Nanobody substitutions against the Fur-regulated basic protein FbpA from Bacillales

Target sequence, possibly one domain of FbpA: MGILYESVIQQKRNILIKRLAELKISKAQSGKSIHECDYEELKYELVLASFREIDSEAAENIWY

Starting nanobody, numbered sequentially along the chain: QVQLVETGGGLVQAGGSLRLSCAASGNVSSIDIGGWYRQAPGKQRELVAAIIDSGRTLYADSVQGRFTISRDNAKNAVYLQMNSLTPEDTAVYFCNANIFDVGYDGDLYTYWGQGTQVTVSS

A model of the two together, with the target as the first chain:
Amino acid sequence: MGILYESVIQQKRNILIKRLAELKISKAQSGKSIHECDYEELKYELVLASFREIDSEAAENIWY
Amino acid sequence: QVQLVETGGGLVQAGGSLRLSCAASGNVSSIDIGGWYRQAPGKQRELVAAIIDSGRTLYADSVQGRFTISRDNAKNAVYLQMNSLTPEDTAVYFCNANIFDVGYDGDLYTYWGQGTQVTVSS
């Protein structure tokens, strides 16, 4: 386990955070900021957002 | 390039069972998020079940307790065991996979299968 492994996990976290932000999701179901969520929590939150795909698409359209 | 291939659909009587399989082929080391969606005629597509690479699962309320999603990392496959089927489960079922590419300019890429018909007769 080294800095390269942690860098890969941080890259994956950043990708997931960007995806959630594009869906207008700033907080997990727990109320925790997505920026404070770990890798596993972010994957779970993206799955939850997928159940609301129609609503997410409408919110994205409102975005611009 | 990754391709998802679905098998296992078909016609089954109410109360019966089916097992759907989805295998990823191509340049893939693992499926990070796997899922099954379905779409019945005249209805919106809905997520049925999802599984994360850690093994954590999530189900639509309408299938909770009847359907089980699972994965096989060695085969890069995701499965959906469907029990106690009713005519309301009739739909085209689609496999979905989200796979990280963390190389230069990496991203999470989404792939879809072609769909497999599940028909539950009364």
């Amino acid at each position: 386990m080294g800095i390269l492994y942690e860098s890969v996990i941080q890259q994956k976290r950043n990708i997931l955070i960007k995806r959630l932000a594009e869906l207008k999701i700033s907080k997990a179901q727990s109320g925790k900021s997505i920026h404070e969520c770990d890798y596993e929590e972010l994957k779970y939150e993206l799955v939850l957002a997928s159940f609301r795909e129609i609503d997410s698409e409408a919110a994205e359209n409102i975005w611009y | 390039q990754v391709q998802l291939v679905e098998t296992g659909g078909g016609l089954v009587q109410a109360g019966g069972s089916l097992r759907l399989s989805c295998a990823a082929s191509g340049n893939v080391s693992s499926i990070d998020i796997g899922g099954w969606y379905r779409q019945a005629p005249g209805k919106q597509r809905e997520l049925v079940a999802a599984i994360i690479d850690s093994g954590r699962t999530l189900y639509a309320d309408s299938v909770q307790g009847r359907f089980t999603i699972s994965r096989d990392n060695a085969k890069n496959a995701v499965y959906l065991q469907m029990n106690s089927l009713t005519p309301e489960d009739t739909a085209v079922y689609f496999c979905n996979a989200n796979i990280f590419d963390v190389g230069y300019d990496g991203d999470l890429y989404t792939y879809w299968g072609q769909g497999t018909q599940v028909t539950v007769s009364s």

All structures and outcomes here are computed predictions, and none has been tested in the laboratory.

1. The first round made Val102→Thr in the nanobody's CDR3, where the valine lay against target Lys12. Predicted affinity was essentially unchanged, and the starting design remained the running best. Threonine, similar in shape but more polar, kept the Lys12 contact and reached target Gln11, with no evident benefit.

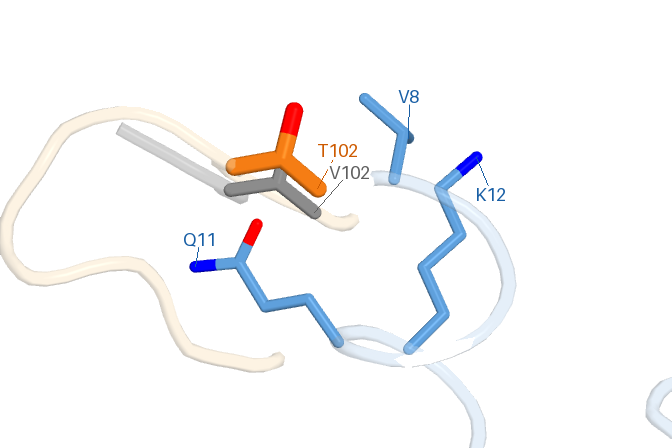
Val102→Thr near target Val8, Gln11 and Lys12, with the old side chain gray, the new one orange and target residues blue. These views use one predicted model apiece and draw its polar contacts as dashes; a bond that most other predictions lack is treated as absent in the text.

2. Asp32→Asn in CDR1 was paired with Asp107→Asn in CDR3. Asp32 only grazed target Lys12, Tyr39 and Lys43, as Asp107 did target Ile15 and Arg19. The variant performed about as well as the running best in silico and was not kept. The asparagines lost touch with Lys12 and Arg19, respectively, and binder Ile33 left target Val47. Neither aspartate had formed a salt bridge in this setting, which may explain why their charges were dispensable.

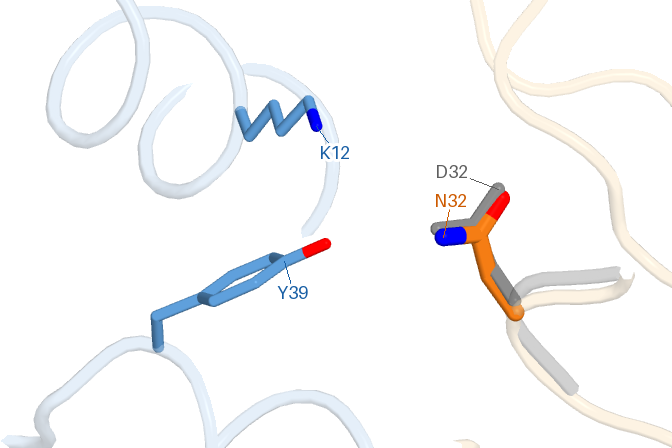
Asp32→Asn beside target Lys12 and Tyr39.

3. Val102→Ser put a small polar residue in place of the valine resting on target Lys12. This was an equally good predicted binder, so the starting design stayed. Serine made no consistent contact with the target, suggesting that the valine's contact had been worth little.

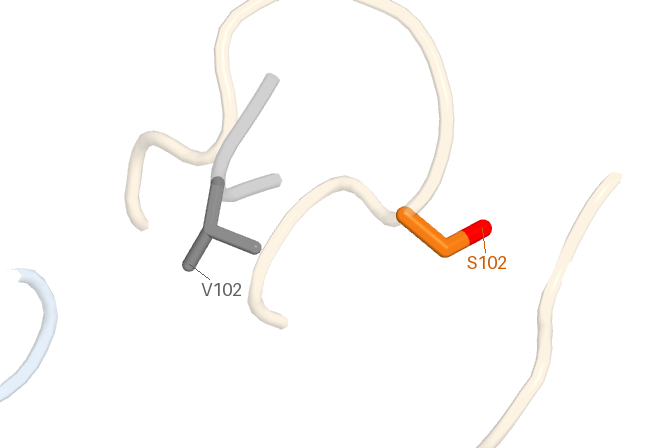
Val102→Ser, with the old binder overlaid on the new model and no target residue close enough to draw.

4. Ser54→Pro in CDR2 came with Asp107→Glu. Ser54 hydrogen-bonded to target Glu40, while Asp107 brushed target Ile15 and Arg19. The pair was predicted to diminish binding and was dropped. The nanobody could not be placed reliably on the target. Proline has no hydroxyl or backbone NH to donate a hydrogen bond and also restricts the loop, making it a plausible cause, although the glutamate cannot be excluded.

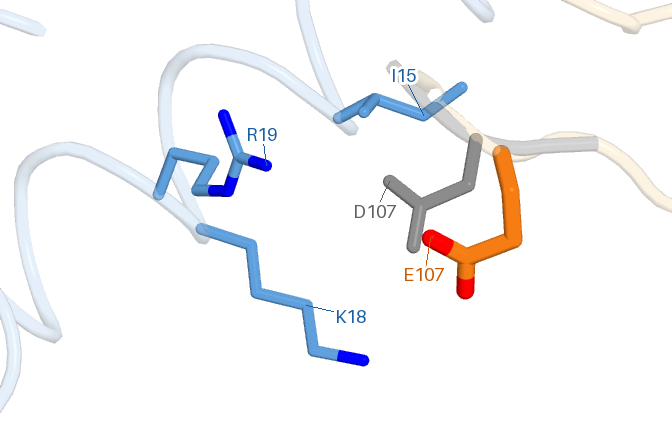
Asp107→Glu near target Ile15, Lys18 and Arg19.

5. Val102→Gln offered a longer polar side chain where valine met target Lys12. Predicted affinity hardly moved, and the running best stood. Glutamine found no stable partner, and binder Ile52 lost its contact with target Tyr44. With threonine, serine and glutamine all tolerated, position 102 appeared peripheral to the interface.

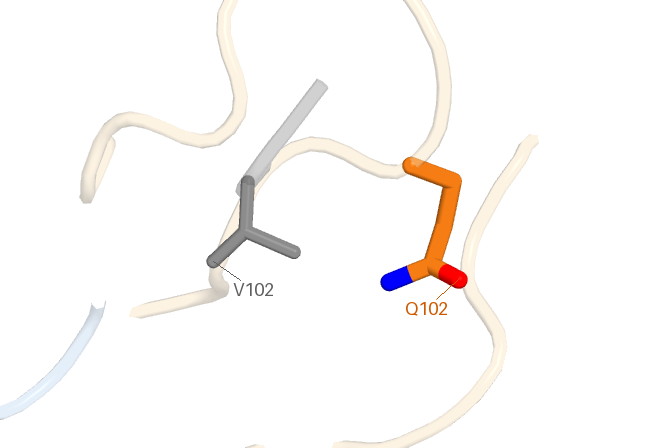
Val102→Gln, with the old binder superposed on the new model and no target residue near enough to show.

6. Phe100→Ser removed a CDR3 aromatic ring that nestled among target Lys12, Ile15, Leu16 and Tyr39. The substitution was predicted to boost binding, and the variant became the running best. Ser100 hydrogen-bonded to Lys12, while binder Asp32 gained a salt bridge to that lysine and contact with Tyr39. Framework Ala60 also met target Phe51, though binder Ile33 lost target Val47. The ring had probably kept Lys12 from these polar partners, so the smaller side chain let the loops settle more favorably.

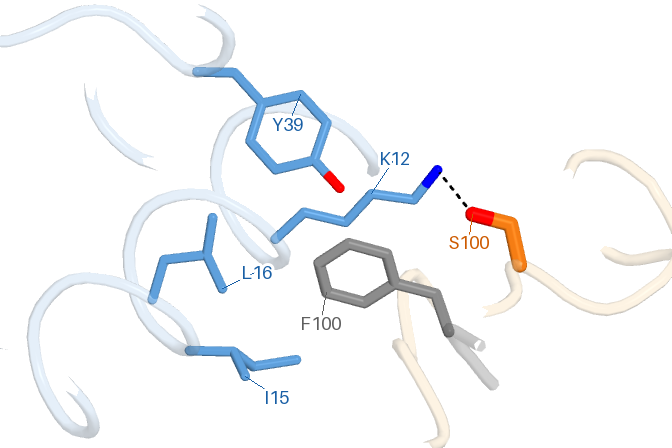
Phe100→Ser amid target Lys12, Ile15, Leu16 and Tyr39.

7. Next came Leu108→Gly in CDR3. The leucine leaned on target Leu16 and made a backbone hydrogen bond to target Arg19. Predicted affinity was far lower, and the Ser100 design was retained. No dependable binding arrangement emerged. Glycine removes the hydrophobic side chain and loosens the backbone, so this lone substitution probably cost CDR3 an anchor on the target helix.

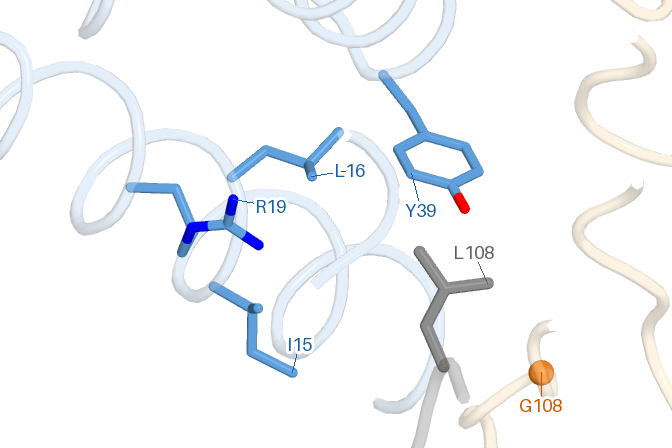
Leu108→Gly near target Ile15, Leu16, Arg19 and Tyr39.

8. Asn98→Leu and Asp105→Ser were introduced together in CDR3. Asn98 hydrogen-bonded to target Arg19, and Asp105 made a backbone hydrogen bond with target Gln11. The variant outperformed the running best in silico and replaced it, carrying both substitutions forward along with Ser100. Both hydrogen bonds disappeared, with Leu98 just skimming target Leu16 and Ser105 just reaching Gln11. However, binder Leu108 gained target Ile15, and Ile33 recovered target Val47, while Asp32 lay less closely against target Tyr39. The benefit may have come from better hydrophobic packing elsewhere, and it cannot be assigned to either substitution alone.

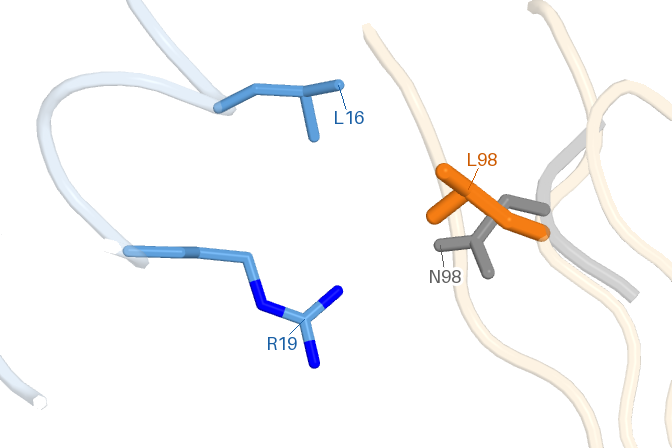
Asn98→Leu beside target Leu16 and Arg19.

9. In CDR2, Ala50→Ile was combined with Tyr59→Asp. Ala50 sat against target Val47, and Tyr59 had only a glancing contact with target Phe51. The result was a poorer predicted binder and was set aside. Ile50 reached both Val47 and Phe51, and Asp59 still grazed Phe51, but binder Leu58 lost target Tyr44. The isoleucine may have crowded a snug surface, or replacing the tyrosine with a charge may have unsettled CDR2.

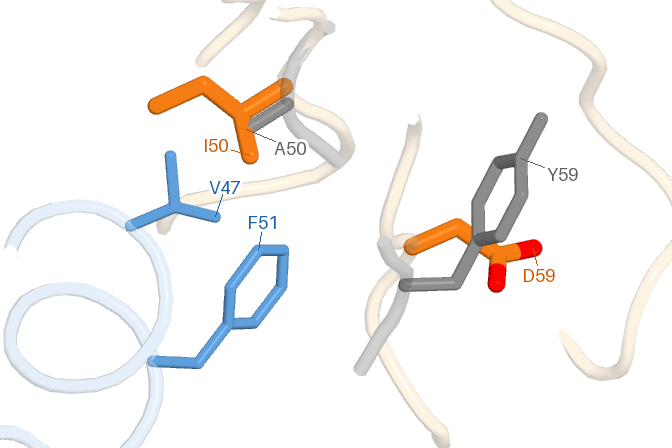
Ala50→Ile and Tyr59→Asp with target Val47 and Phe51.

10. This round joined Leu98→Ile to Thr110→Phe, both in CDR3. Leu98 lightly touched target Leu16, while Thr110 rested against Trp63 and Tyr64 in the target's C-terminal loop. The variant underperformed badly in silico and was discarded. Ile98 now met Trp63, and Phe110 contacted Trp63 and target Arg19 but not Tyr64. The large ring perhaps disturbed the fit of the target's tail, although isoleucine's branching close to the backbone could also have contributed.

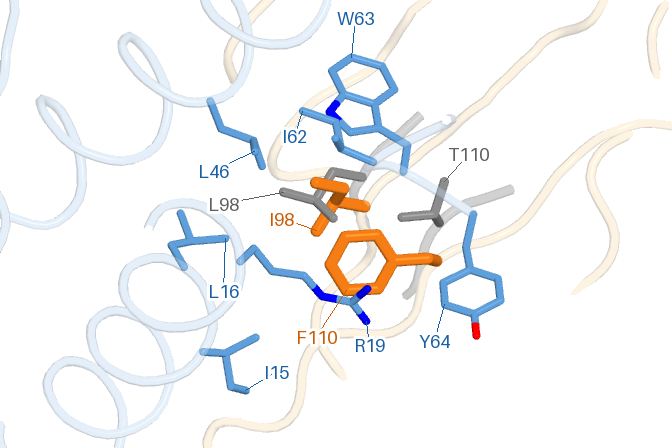
Thr110→Phe and Leu98→Ile near target Leu16, Arg19, Trp63 and Tyr64.

11. Arg56→Lys exchanged one basic residue for another in CDR2, where the arginine lay along target Tyr44. Predicted binding was about level, and the running best kept its arginine. Lysine preserved the contact, suggesting that either long side chain could cover the ring and that the guanidinium group was not essential.

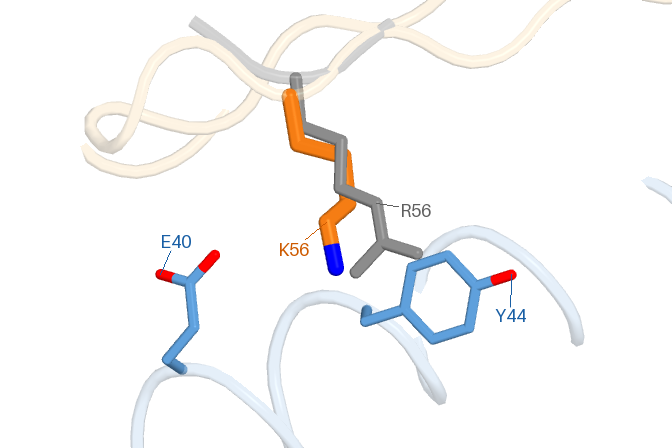
Arg56→Lys beside target Glu40 and Tyr44.

12. Gly106→Leu and Leu108→Tyr enlarged two CDR3 residues. Gly106 passed lightly over target Val8, Gln11, Lys12 and Ile15, and Leu108 was by now seated among target Lys12, Ile15, Leu16 and Tyr39. Together they were predicted to diminish binding sharply, and neither was kept. Leu106 pressed against Gln11. Tyr108 hydrogen-bonded to Tyr39 but lost Leu16, and binder Thr110 gained a hydrogen bond to the backbone of target Trp63. The new bonds apparently could not offset a poorer fit, whether from tyrosine in the leucine's pocket or from bulk at position 106.

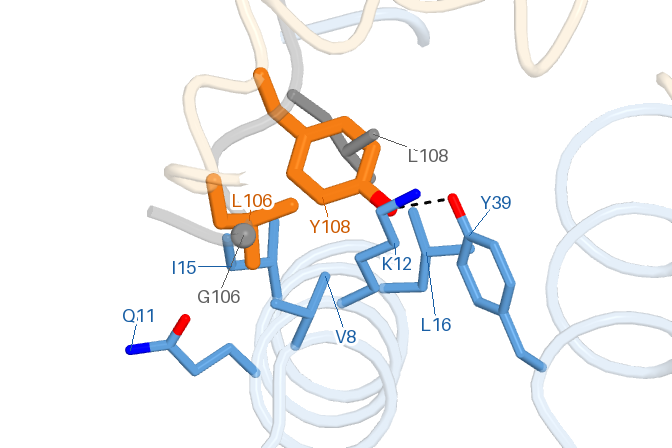
Leu108→Tyr and Gly106→Leu with target Val8, Gln11, Lys12, Ile15, Leu16 and Tyr39.

13. Ile33→Asp in CDR1 was tried with Thr110→Leu. Ile33 lay across target Lys43 and Val47, and Thr110 against target Trp63 and Tyr64. Predicted affinity fell steeply, leaving the running best in place. The model gave no trustworthy placement of the nanobody. Burying a carboxylate beside Val47 would probably be costly even with a lysine nearby, though the leucine may have shared the blame.

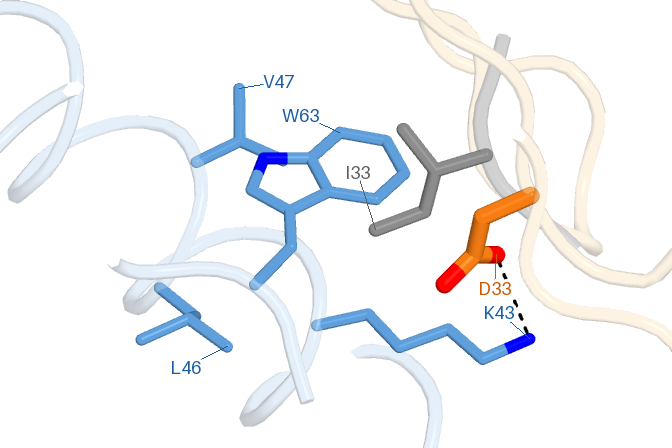
Ile33→Asp near target Lys43, Leu46, Val47 and Trp63.

14. Asp32→Asn was tried again, now with Tyr59→Ser. At this stage Asp32 held a salt bridge to target Lys12 and a hydrogen bond to target Tyr39, while Tyr59 still only brushed target Phe51. The variant underperformed in silico and was not adopted. Asn32 kept the hydrogen bond and lay against Tyr39, but the salt bridge was gone, and Ser59 remained marginal. The same amide had been tolerated in round 2, before that bridge existed, so the charge had probably become useful. Still, both variants lacking Tyr59 fared worse, and its loss may also have mattered.

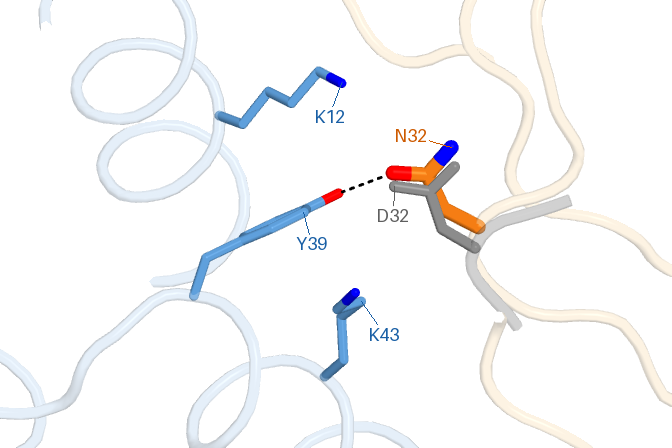
Asp32→Asn among target Lys12, Tyr39 and Lys43.

15. Asp107→Asn accompanied Thr110→Leu. The aspartate made faint contact with target Gln11 and Ile15, and the threonine adjoined target Trp63 and Tyr64. Predicted affinity was lower, so both were rejected. The new residues kept the same partners, and the contacts therefore did not explain the decline. Since Asn107 had been tolerated in round 2 and every variant enlarging Thr110 had suffered, the leucine was the likelier cause. The milder loss than in round 13 also suggested that Asp33 had done harm of its own.

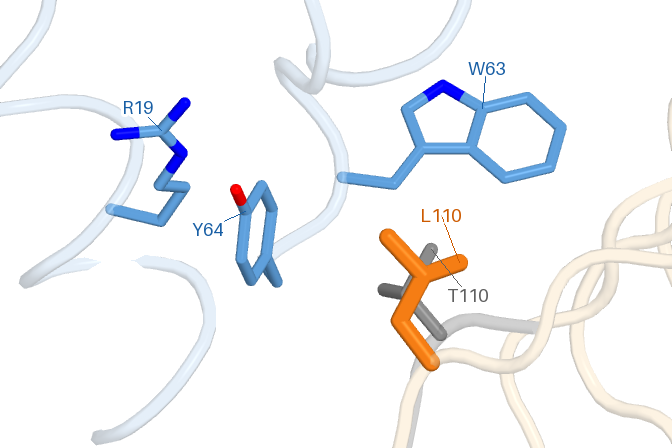
Thr110→Leu beside target Arg19, Trp63 and Tyr64.

16. Asp32→Trp replaced the carboxylate that paired with target Lys12 and hydrogen-bonded to target Tyr39. It gave a much poorer predicted binder, and the aspartate stayed. Tryptophan spread over target Lys12, Leu16, Tyr39 and Lys43 but made neither polar interaction. Binder Ser100 and Leu108 both lost Lys12, and Ile52 lost target Val47. The indole seemed to wedge itself in at its neighbors' expense, breaking up the network around Lys12.

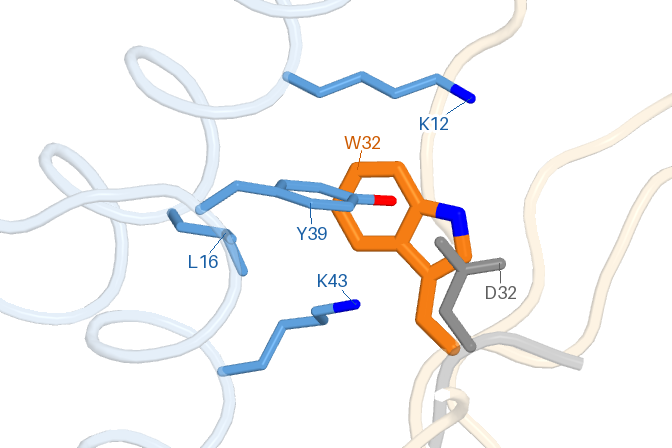
Asp32→Trp amid target Lys12, Leu16, Tyr39 and Lys43.

17. Tyr104→Phe removed the hydroxyl from a CDR3 ring that only skirted target Leu4 and Val8. No appreciable change in binding was predicted, and the running best was unaltered. Phenylalanine kept a light touch on Val8 alone, so the hydroxyl apparently contributed little at this edge of the interface.

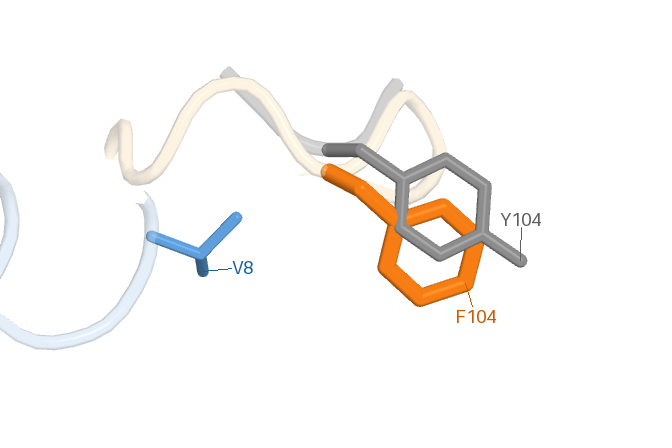
Tyr104→Phe near target Val8.

18. Leu58→Ile in CDR2 was paired with Gly106→Ala. Leu58 fitted among target Tyr44, Val47, Leu48 and Phe51, while Gly106 skimmed target Val8, Gln11, Lys12 and Ile15. The pair was predicted to diminish binding and was not carried forward. Ile58 lost Leu48, and Ala106 touched only Val8. Isoleucine may have filled the hydrophobic patch less completely, or a side chain at 106 may have held CDR3 off the helix, which would also fit round 12.

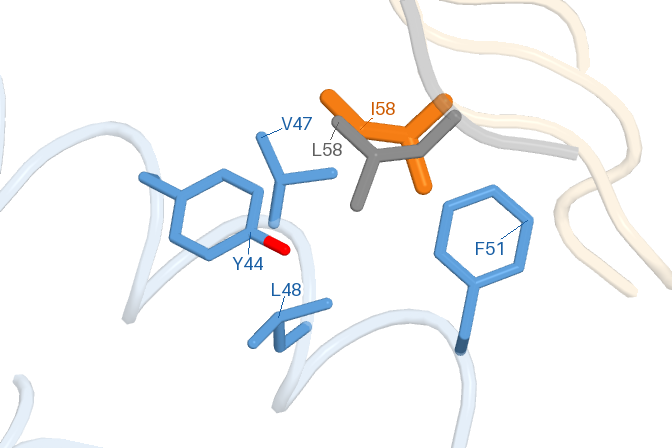
Leu58→Ile with target Tyr44, Val47, Leu48 and Phe51.

The overall best was the design from round 8, carrying Asn98→Leu, Phe100→Ser and Asp105→Ser. It was a far better predicted binder than the start, with a confidently modelled interface.

Final sequence: QVQLVETGGGLVQAGGSLRLSCAASGNVSSIDIGGWYRQAPGKQRELVAAIIDSGRTLYADSVQGRFTISRDNAKNAVYLQMNSLTPEDTAVYFCNALISDVGYSGDLYTYWGQGTQVTVSS

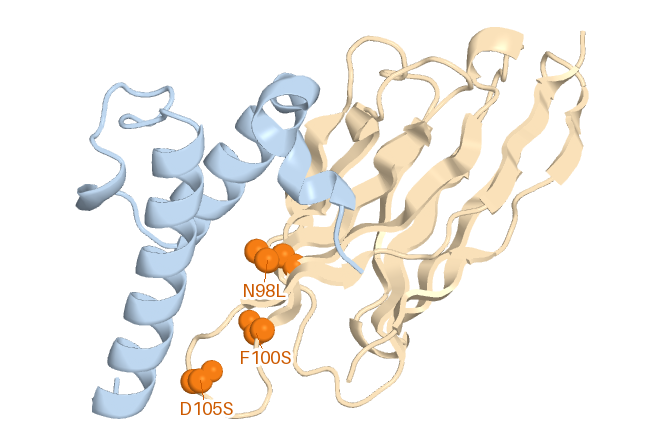
The final complex, with the target pale blue, the binder pale orange and the side chains that differ from the start as orange spheres.

The predictions favor a binder that covers the target's helical face from Lys43 to Phe51 with closely fitting nonpolar side chains, supplied here by Ile33, Leu47, Ala50, Ile52, Leu58 and Ala60. At its edge, binder Asp53 pairs with target Lys43, though close to the like charge of target Glu40, and Ser54 hydrogen-bonds to that glutamate. Arginine or lysine at binder position 56 covers target Tyr44. Framework Arg45, Glu46 and Trp112 extend the interface to target Asn61, Ile54 and Glu60, but were never varied.

Around target Lys12, the predictions favor small polar partners, namely an aspartate at binder position 32 and a serine at 100, with leucine at 108 filling the adjacent pocket of target Ile15, Leu16 and Tyr39. Binder position 102 tolerates polar replacements, and 104 can do without its hydroxyl. The clearest things to avoid are bulky aromatics at 32 or 100 and glycine at 108. On weaker evidence from paired substitutions, the predictions also favor keeping Gly106, Tyr59 and the compact Thr110 beside target Trp63 and Tyr64, and avoiding charge at 33, proline at 54, and isoleucine at 50 or 58.